# Nanobody mutations at the surface of YjbR

The target is the YjbR protein from Actinomycetes: MPSFADVAALALELPGTEEGVRYGHRTWQVGGKVYAWERPFSKADIKRFGSTAPPSGPVLAVSVADLGEKEAVLAAGDDAFFTIPHFDGYAAVLVELDRVGTDALREALEEAWACVAPAEAVAAHLRTHRASGGGGASA

The starting binder is a nanobody, numbered sequentially like the target: QVQLQESGGGLVQAGGSLRLSCAASGNTGSIDNTGWYRQAPGKEREFVAGIMVGYPGYADSVKGRFTISRDNAKNTVYLQMNSLKPEDTAVYYCAASDFNSVRPYWGQGTQVTVSS

A model of the two together, with the target as the first chain:
Amino acid sequence: MPSFADVAALALELPGTEEGVRYGHRTWQVGGKVYAWERPFSKADIKRFGSTAPPSGPVLAVSVADLGEKEAVLAAGDDAFFTIPHFDGYAAVLVELDRVGTDALREALEEAWACVAPAEAVAAHLRTHRASGGGGASA
Amino acid sequence: QVQLQESGGGLVQAGGSLRLSCAASGNTGSIDNTGWYRQAPGKEREFVAGIMVGYPGYADSVKGRFTISRDNAKNTVYLQMNSLKPEDTAVYYCAASDFNSVRPYWGQGTQVTVSS
Repeated sequence: MPSFADVAALALELPGTEEGVRYGHRTWQVGGKVYAWERPFSKADIKRFGSTAPPSGPVLAVSVADLGEKEAVLAAGDDAFFTIPHFDGYAAVLVELDRVGTDALREALEEAWACVAPAEAVAAHLRTHRASGGGGASA
Repeated sequence: QVQLQESGGGLVQAGGSLRLSCAASGNTGSIDNTGWYRQAPGKEREFVAGIMVGYPGYADSVKGRFTISRDNAKNTVYLQMNSLKPEDTAVYYCAASDFNSVRPYWGQGTQVTVSS
């Protein structure tokens, strides 16, 4: 099961990624834009789960391209990917690290990075990784 | 363009309370992250409290004593400061930024002085 150490290792493989801290939480960013960050639940979030038990393990937030892509990710049937009311209207999804597979995590981080990285860097990265059959989404 | 204006600073005795406000004006619809930083004389500006996409975070030195909140209808963020200590003496700055951006807009600052 992936940990935040595994997230950091995967994110730092992506061109121009820097690890940071923002508002007391670990972030992964490129070109002055955050594309992944740790996102534990606030007390308000926990209350909104009501009688349903919230995820108990570590939670990562990742950017997606837009709200349509968010809907597609959530509809794809991988229970590791979810959202909460505080994320309504934001182009991002939450990842339950105890449930996500490493390949799915890597793919989500690559797609998140591609949402915010400079267009030239994305194009160069895709040229290198398209020959190997990696990276699904193009941007 | 976003302008931030802090208010609510002043002189207070140790153990007292103050509530800071930060009113945002301009193109505020793009503001998703807000926070408070402080700078004491001769020290670097340090994080105090912030809200990142609905999740509040606090520096260890203020956890349990300070509470950050946001009123979206008023485009205002608040810092409730309880159990104030002389070490809390500083200029307090409001910060705000877009969803992904790490570069915030800054306010002018408001002085908080806690006397012993």

All structures and binding outcomes here are computed predictions, not measurements.

## 1. Thr34→Met + Asn100→Gly

Binder Thr34, in CDR1, grazes target Tyr23, while Asn100 in CDR3 rests against target Lys33 and pairs its backbone with target Val34. The mutant comes out ahead in the prediction and becomes the parent sequence, on which further mutations are made. Gly100 keeps the backbone pairing, Met34 remains peripheral, and binder Asn33 gains a hydrogen bond to Tyr23. Some aromatic contacts loosen, and neither mutation can be credited alone.

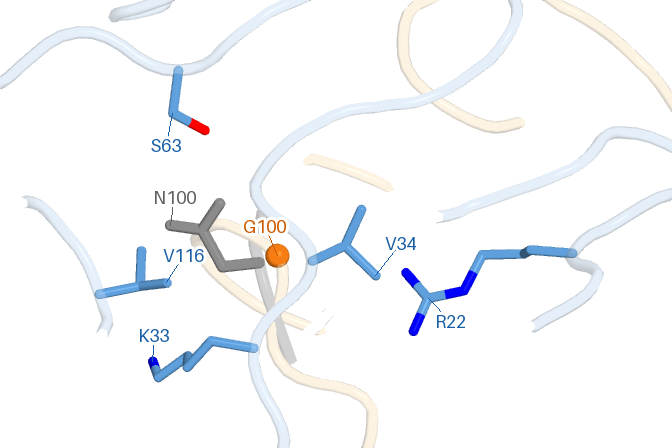
Asn100→Gly near target Arg22, Lys33 and Val34, with the old side chain gray, the new orange and the target blue. Dashes in these pictures mark polar contacts in a single prediction; the text goes by what most predictions agree on, which may be fewer bonds.

## 2. Tyr55→Asp + Ser101→Gly

In CDR2, Tyr55 lies across target His25 and the Arg39–Ser42 loop; the backbone of Ser101, in CDR3, hydrogen-bonds to target Arg22. This pair ranks far worse, with no reliable binding mode. Charge at position 55 or a more flexible CDR3 could be responsible.

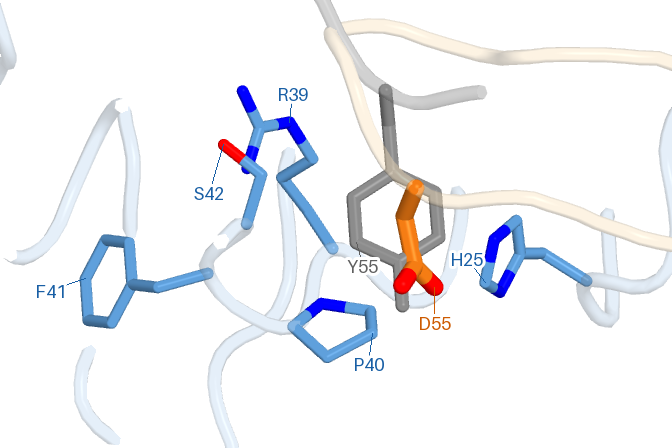
Tyr55→Asp beside target His25 and Arg39–Ser42.

## 3. Val53→Ile + Tyr55→Arg

Binder Val53 sits against target Phe87 and Tyr90, its backbone bonded to target Arg39, which binder Tyr55 also touches. The change is predicted to be severely damaging, and the complex becomes uncertain. Isoleucine may crowd the aromatic rings, or the new arginine may repel Arg39.

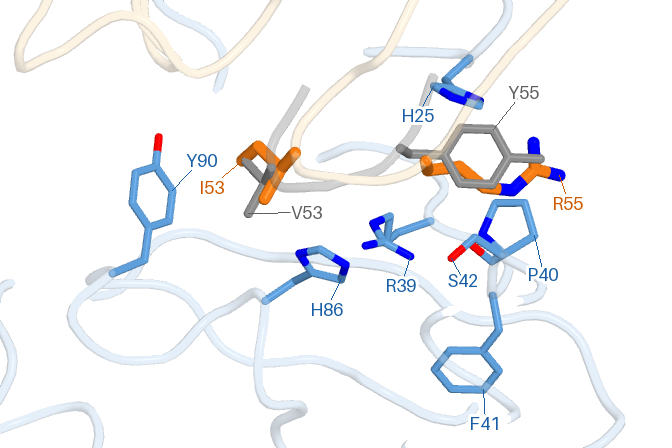
Val53→Ile + Tyr55→Arg near target His25, Arg39 and Tyr90.

## 4. Asp32→Phe + Gly57→Arg

Asp32 in CDR1 touches and hydrogen-bonds to target Tyr90, and Gly57 in CDR2 skims target Tyr23. The mutant scores far below the parent sequence and cannot be placed with confidence. Both replacements add bulk, possibly more than these sites allow.

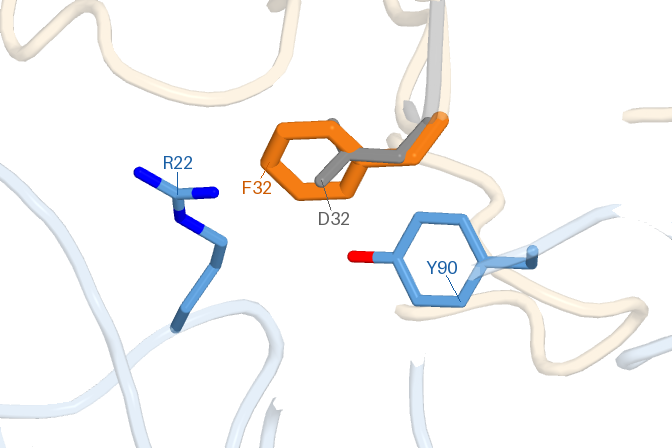
Asp32→Phe, overlaid on the parent pose, with target Arg22 and Tyr90.

## 5. Pro56→Gln + Ser101→Glu

Binder Pro56 lightly contacts target Ser42, while Ser101 holds target Arg22 through its backbone. Together the mutations come out far behind in the prediction, leaving no dependable pose. The contacts do not explain this, although losing proline may relax CDR2.

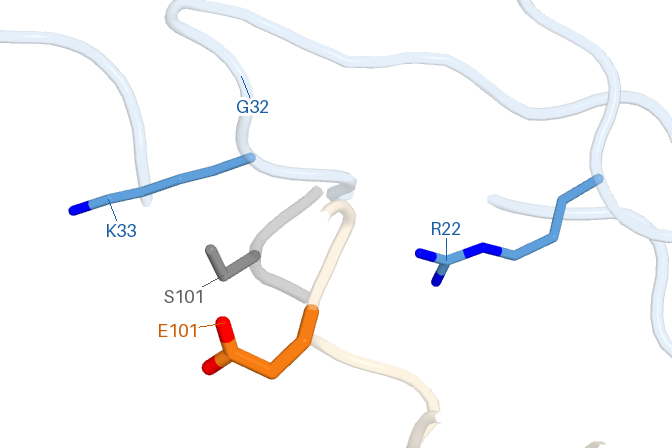
Ser101→Glu near target Arg22, Gly32 and Lys33.

## 6. Asn33→Asp + Tyr55→Ser

Asn33 in CDR1 hydrogen-bonds to target Tyr23, and binder Tyr55 covers target His25 and Arg39–Ser42. The mutant ranks better and becomes the parent sequence. Asp33 forms a salt bridge with target Arg22 while still touching Tyr23. Ser55 hydrogen-bonds to His25 and the backbone of target Pro40, and binder framework residues Tyr37 and Phe47 gain contacts with target Tyr23 and Gly24, respectively. Charge pairing and a closer polar fit may both contribute.

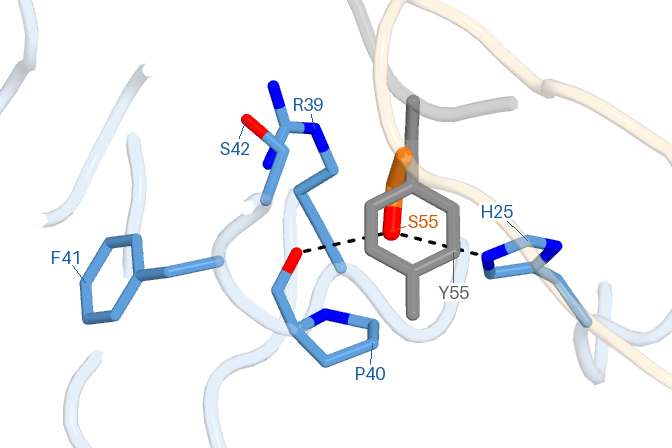
Tyr55→Ser with target His25, Arg39 and Pro40.

## 7. Gly35→Leu + Phe99→Ser

Binder Gly35 just reaches target Tyr23, and Phe99 in CDR3 leans on target Tyr90. The prediction puts this mutant far behind, without a credible complex. Leucine may obstruct Tyr23, while serine gives up a ring-to-ring contact.

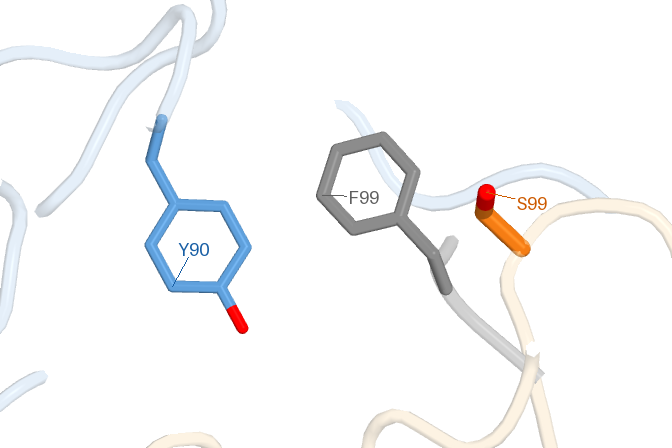
Phe99→Ser beside target Tyr90, overlaid on the parent pose.

## 8. Met52→Gln

Met52 in CDR2 nestles among target Arg22, Tyr23, His25, Thr27 and Trp37. This single mutation is predicted to be highly damaging, and no trustworthy pose remains. Glutamine is similar in length, so the likely problem is burying a polar amide where a nonpolar side chain fits.

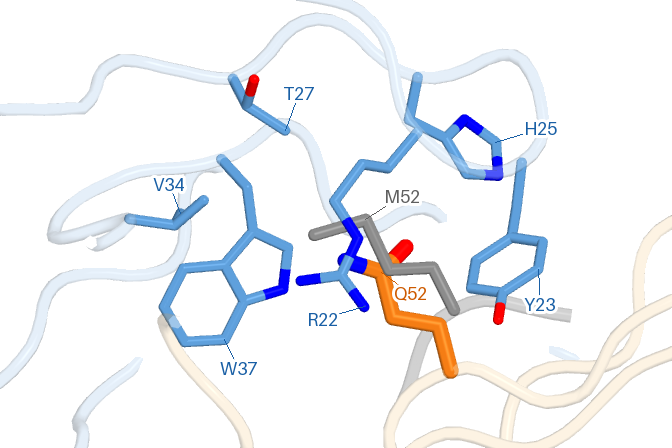
Met52→Gln among target Arg22, Tyr23, His25, Thr27 and Trp37.

## 9. Ser97→Phe + Val102→Leu

In CDR3, Ser97 hydrogen-bonds to target Arg22 and Tyr23. Val102 touches target Arg22, Gln29, Gly32 and Lys33, pairing its backbone with Gly32. The mutant ranks far worse, and its placement is unresolved. Phenylalanine removes a bonding hydroxyl and probably crowds the site, though leucine may contribute.

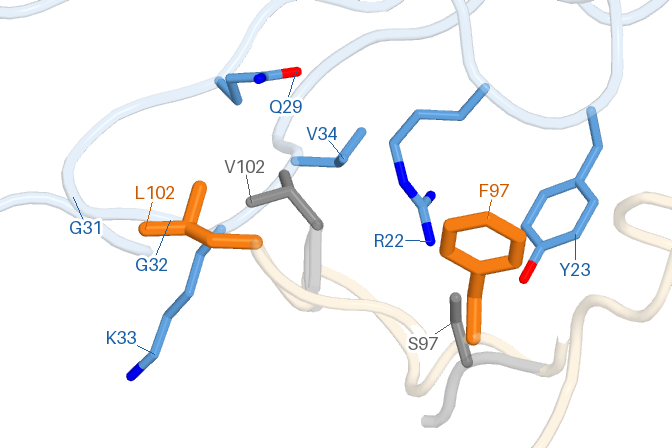
Ser97→Phe + Val102→Leu, overlaid on the parent pose, near target Arg22, Tyr23 and Gly32.

## 10. Ser55→Ile + Gly100→Ser

Binder Ser55 hydrogen-bonds to target His25 and Pro40, and Gly100 to target Val34. This combination scores far below the parent sequence. The binder shifts: Ile55 retains contact but loses the hydrogen bonds, Ser100 no longer pairs with Val34, and binder Asp32 loses its bond to target Tyr90. Either mutation could have unseated it.

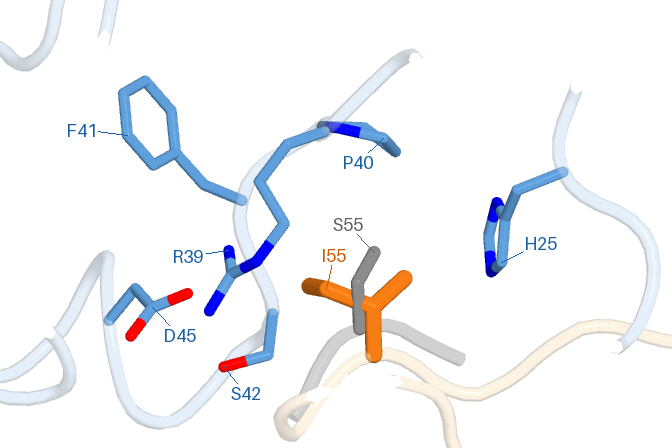
Ser55→Ile beside target His25, Arg39 and Pro40.

## 11. Val53→Leu + Ala96→Glu

Binder Val53 meets target Trp37, Phe87, Tyr90 and the Arg39 side of the site, while Ala96 in CDR3 brushes target Tyr23. A large drop in rank follows, with no convincing binding mode. Leucine may fit the aromatic cluster poorly, or glutamate may bury an unpaired charge.

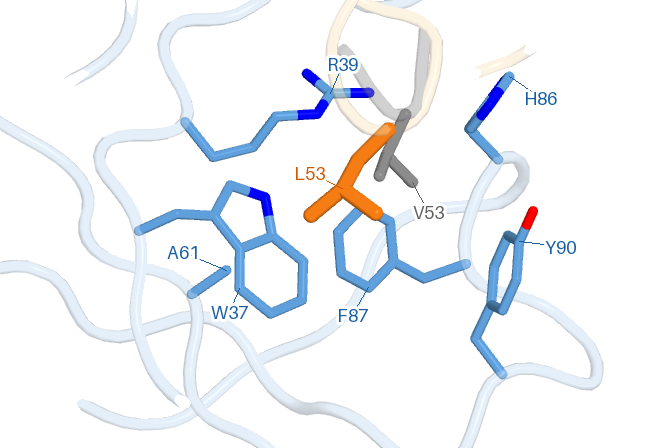
Val53→Leu, overlaid on the parent pose, among target Trp37, Arg39, Phe87 and Tyr90.

## 12. Asp32→Ala

Binder Asp32 lies against target Tyr90 and hydrogen-bonds to it. The mutation is predicted to be advantageous and enters the parent sequence. Ala32 keeps the contact without the bond, and binder Phe99 regains contact with target Trp37. A small nonpolar group may suit this aromatic edge better than a carboxylate, which is costly to strip of water.

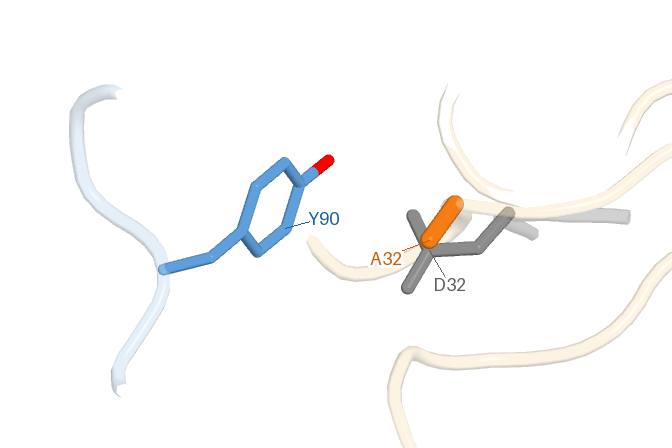
Asp32→Ala beside target Tyr90.

## 13. Val102→Leu + Pro104→Phe

Binder Val102 contacts target Gln29, Gly32 and Lys33, with backbone bonds to Gly32 and target Arg22; Pro104 grazes target Tyr23. The mutant comes out behind in the prediction. Leu102 preserves the backbone bonds and Phe104 reaches Arg22 and Tyr23, but binder Tyr37 loses Tyr23, so the new ring may displace a useful contact. Because the pose survives with Leu102, Phe97 is the likelier cause of the collapse in mutant 9.

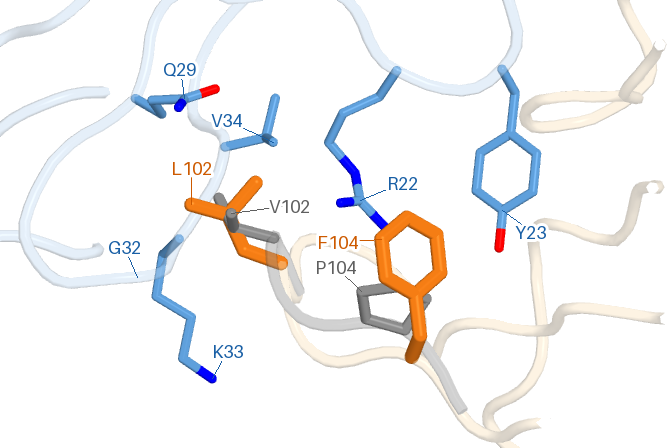
Val102→Leu + Pro104→Phe near target Arg22, Tyr23, Gln29 and Gly32.

## 14. Ser101→Tyr

Binder Ser101 engages target Arg22 through its backbone. Tyrosine is predicted to be tolerated, ranking about level, and the parent sequence keeps serine. The backbone bond persists and the ring adds contact with target Lys33, suggesting room here but little to gain from filling it.

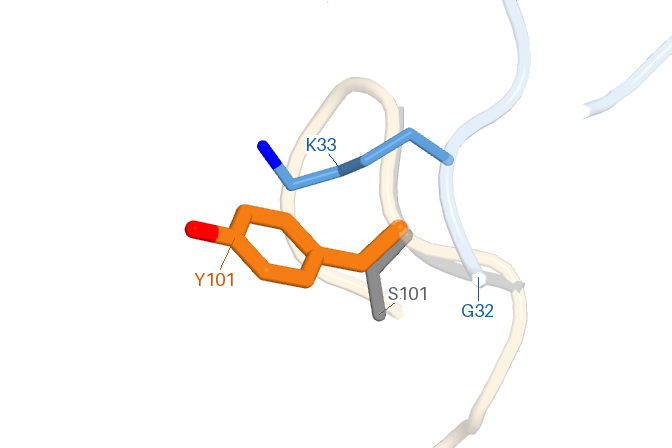
Ser101→Tyr beside target Gly32 and Lys33.

## 15. Gly50→Lys + Phe99→Asn

Gly50 in CDR2 lies at the edge of target Tyr23, and binder Phe99 spans target Trp37 and Tyr90. The result scores far below the parent sequence, with no reliable docking. As in mutant 7, a glycine near Tyr23 is enlarged while Phe99 turns polar, so crowding and lost aromatic contact cannot be separated.

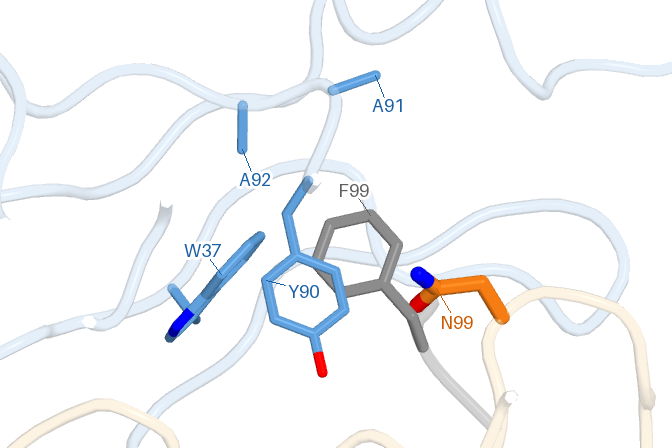
Phe99→Asn, overlaid on the parent pose, near target Trp37 and Tyr90.

## 16. Ser55→Tyr + Gly100→Asn

Restoring these starting residues replaces binder Ser55, bonded to target His25 and Pro40, and Gly100, paired with target Val34. The double reversion ranks far worse. Asn100 keeps the pairing, and Tyr55 covers more of the loop but lacks serine's side-chain hydrogen bonding. Binder Met52 loses target Thr27, and Val102 its bond to target Arg22. A small residue at one or both positions probably allows closer seating.

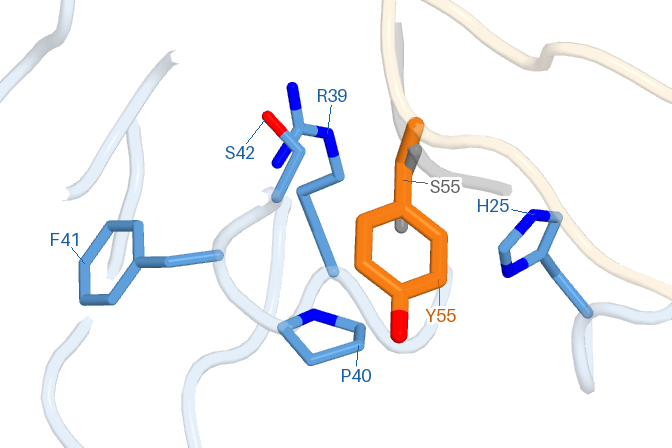
Ser55→Tyr against target His25 and Arg39–Ser42.

## 17. Val53→Glu + Ser97→Leu

Binder Val53 rests on target Phe87 and Tyr90, and Ser97 hydrogen-bonds to target Arg22 and Tyr23. The prediction places this mutant far behind and yields no secure pose. Charge among aromatic rings and a bulky nonpolar group at a polar site are both plausible causes.

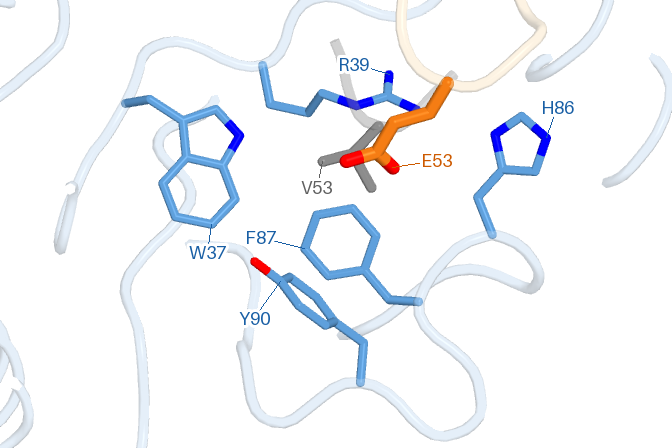
Val53→Glu near target Trp37, Arg39, Phe87 and Tyr90.

## What the predictions favor

The best design is mutant 12, carrying Asp32→Ala + Asn33→Asp + Thr34→Met + Tyr55→Ser + Asn100→Gly. It ranks far better than the starting nanobody, with a confidently predicted interface.

Final sequence: QVQLQESGGGLVQAGGSLRLSCAASGNTGSIADMGWYRQAPGKEREFVAGIMVGSPGYADSVKGRFTISRDNAKNTVYLQMNSLKPEDTAVYYCAASDFGSVRPYWGQGTQVTVSS

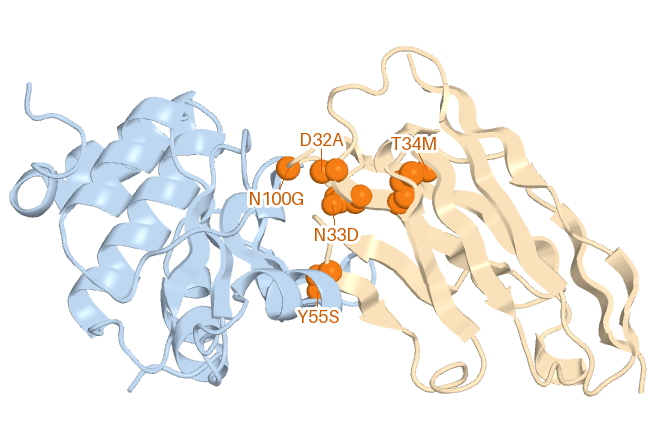
The final complex, with the target pale blue, the binder pale orange and side chains that differ from the start as orange spheres.

Target Arg22 and Tyr23 are central to the modelled interface. The predictions favor meeting them with an acidic side chain at binder position 33 and a small hydroxyl at 97, with framework Tyr37 and Phe47 against Tyr23. Around target Trp37, Phe87 and Tyr90, they favor nonpolar binder residues: flexible Met52, compact Val53, aromatic Phe99 and small Ala32. Binder Ser55 suits target His25 and Pro40 through hydrogen bonding, while binder Gly100, Ser101 and Val102 supply backbone bonds to target Val34, Arg22 and Gly32. Position 101 also accepts tyrosine.

The predictions argue against a polar amide at binder position 52, bulk or charge at 53 and 55, large groups at 97, polar replacements for Phe99, and enlarging the small binder residues around target Tyr23. Only the preferences at 32 and 52 and the tolerance at 101 rest on single mutations; the others are inferred from pairs.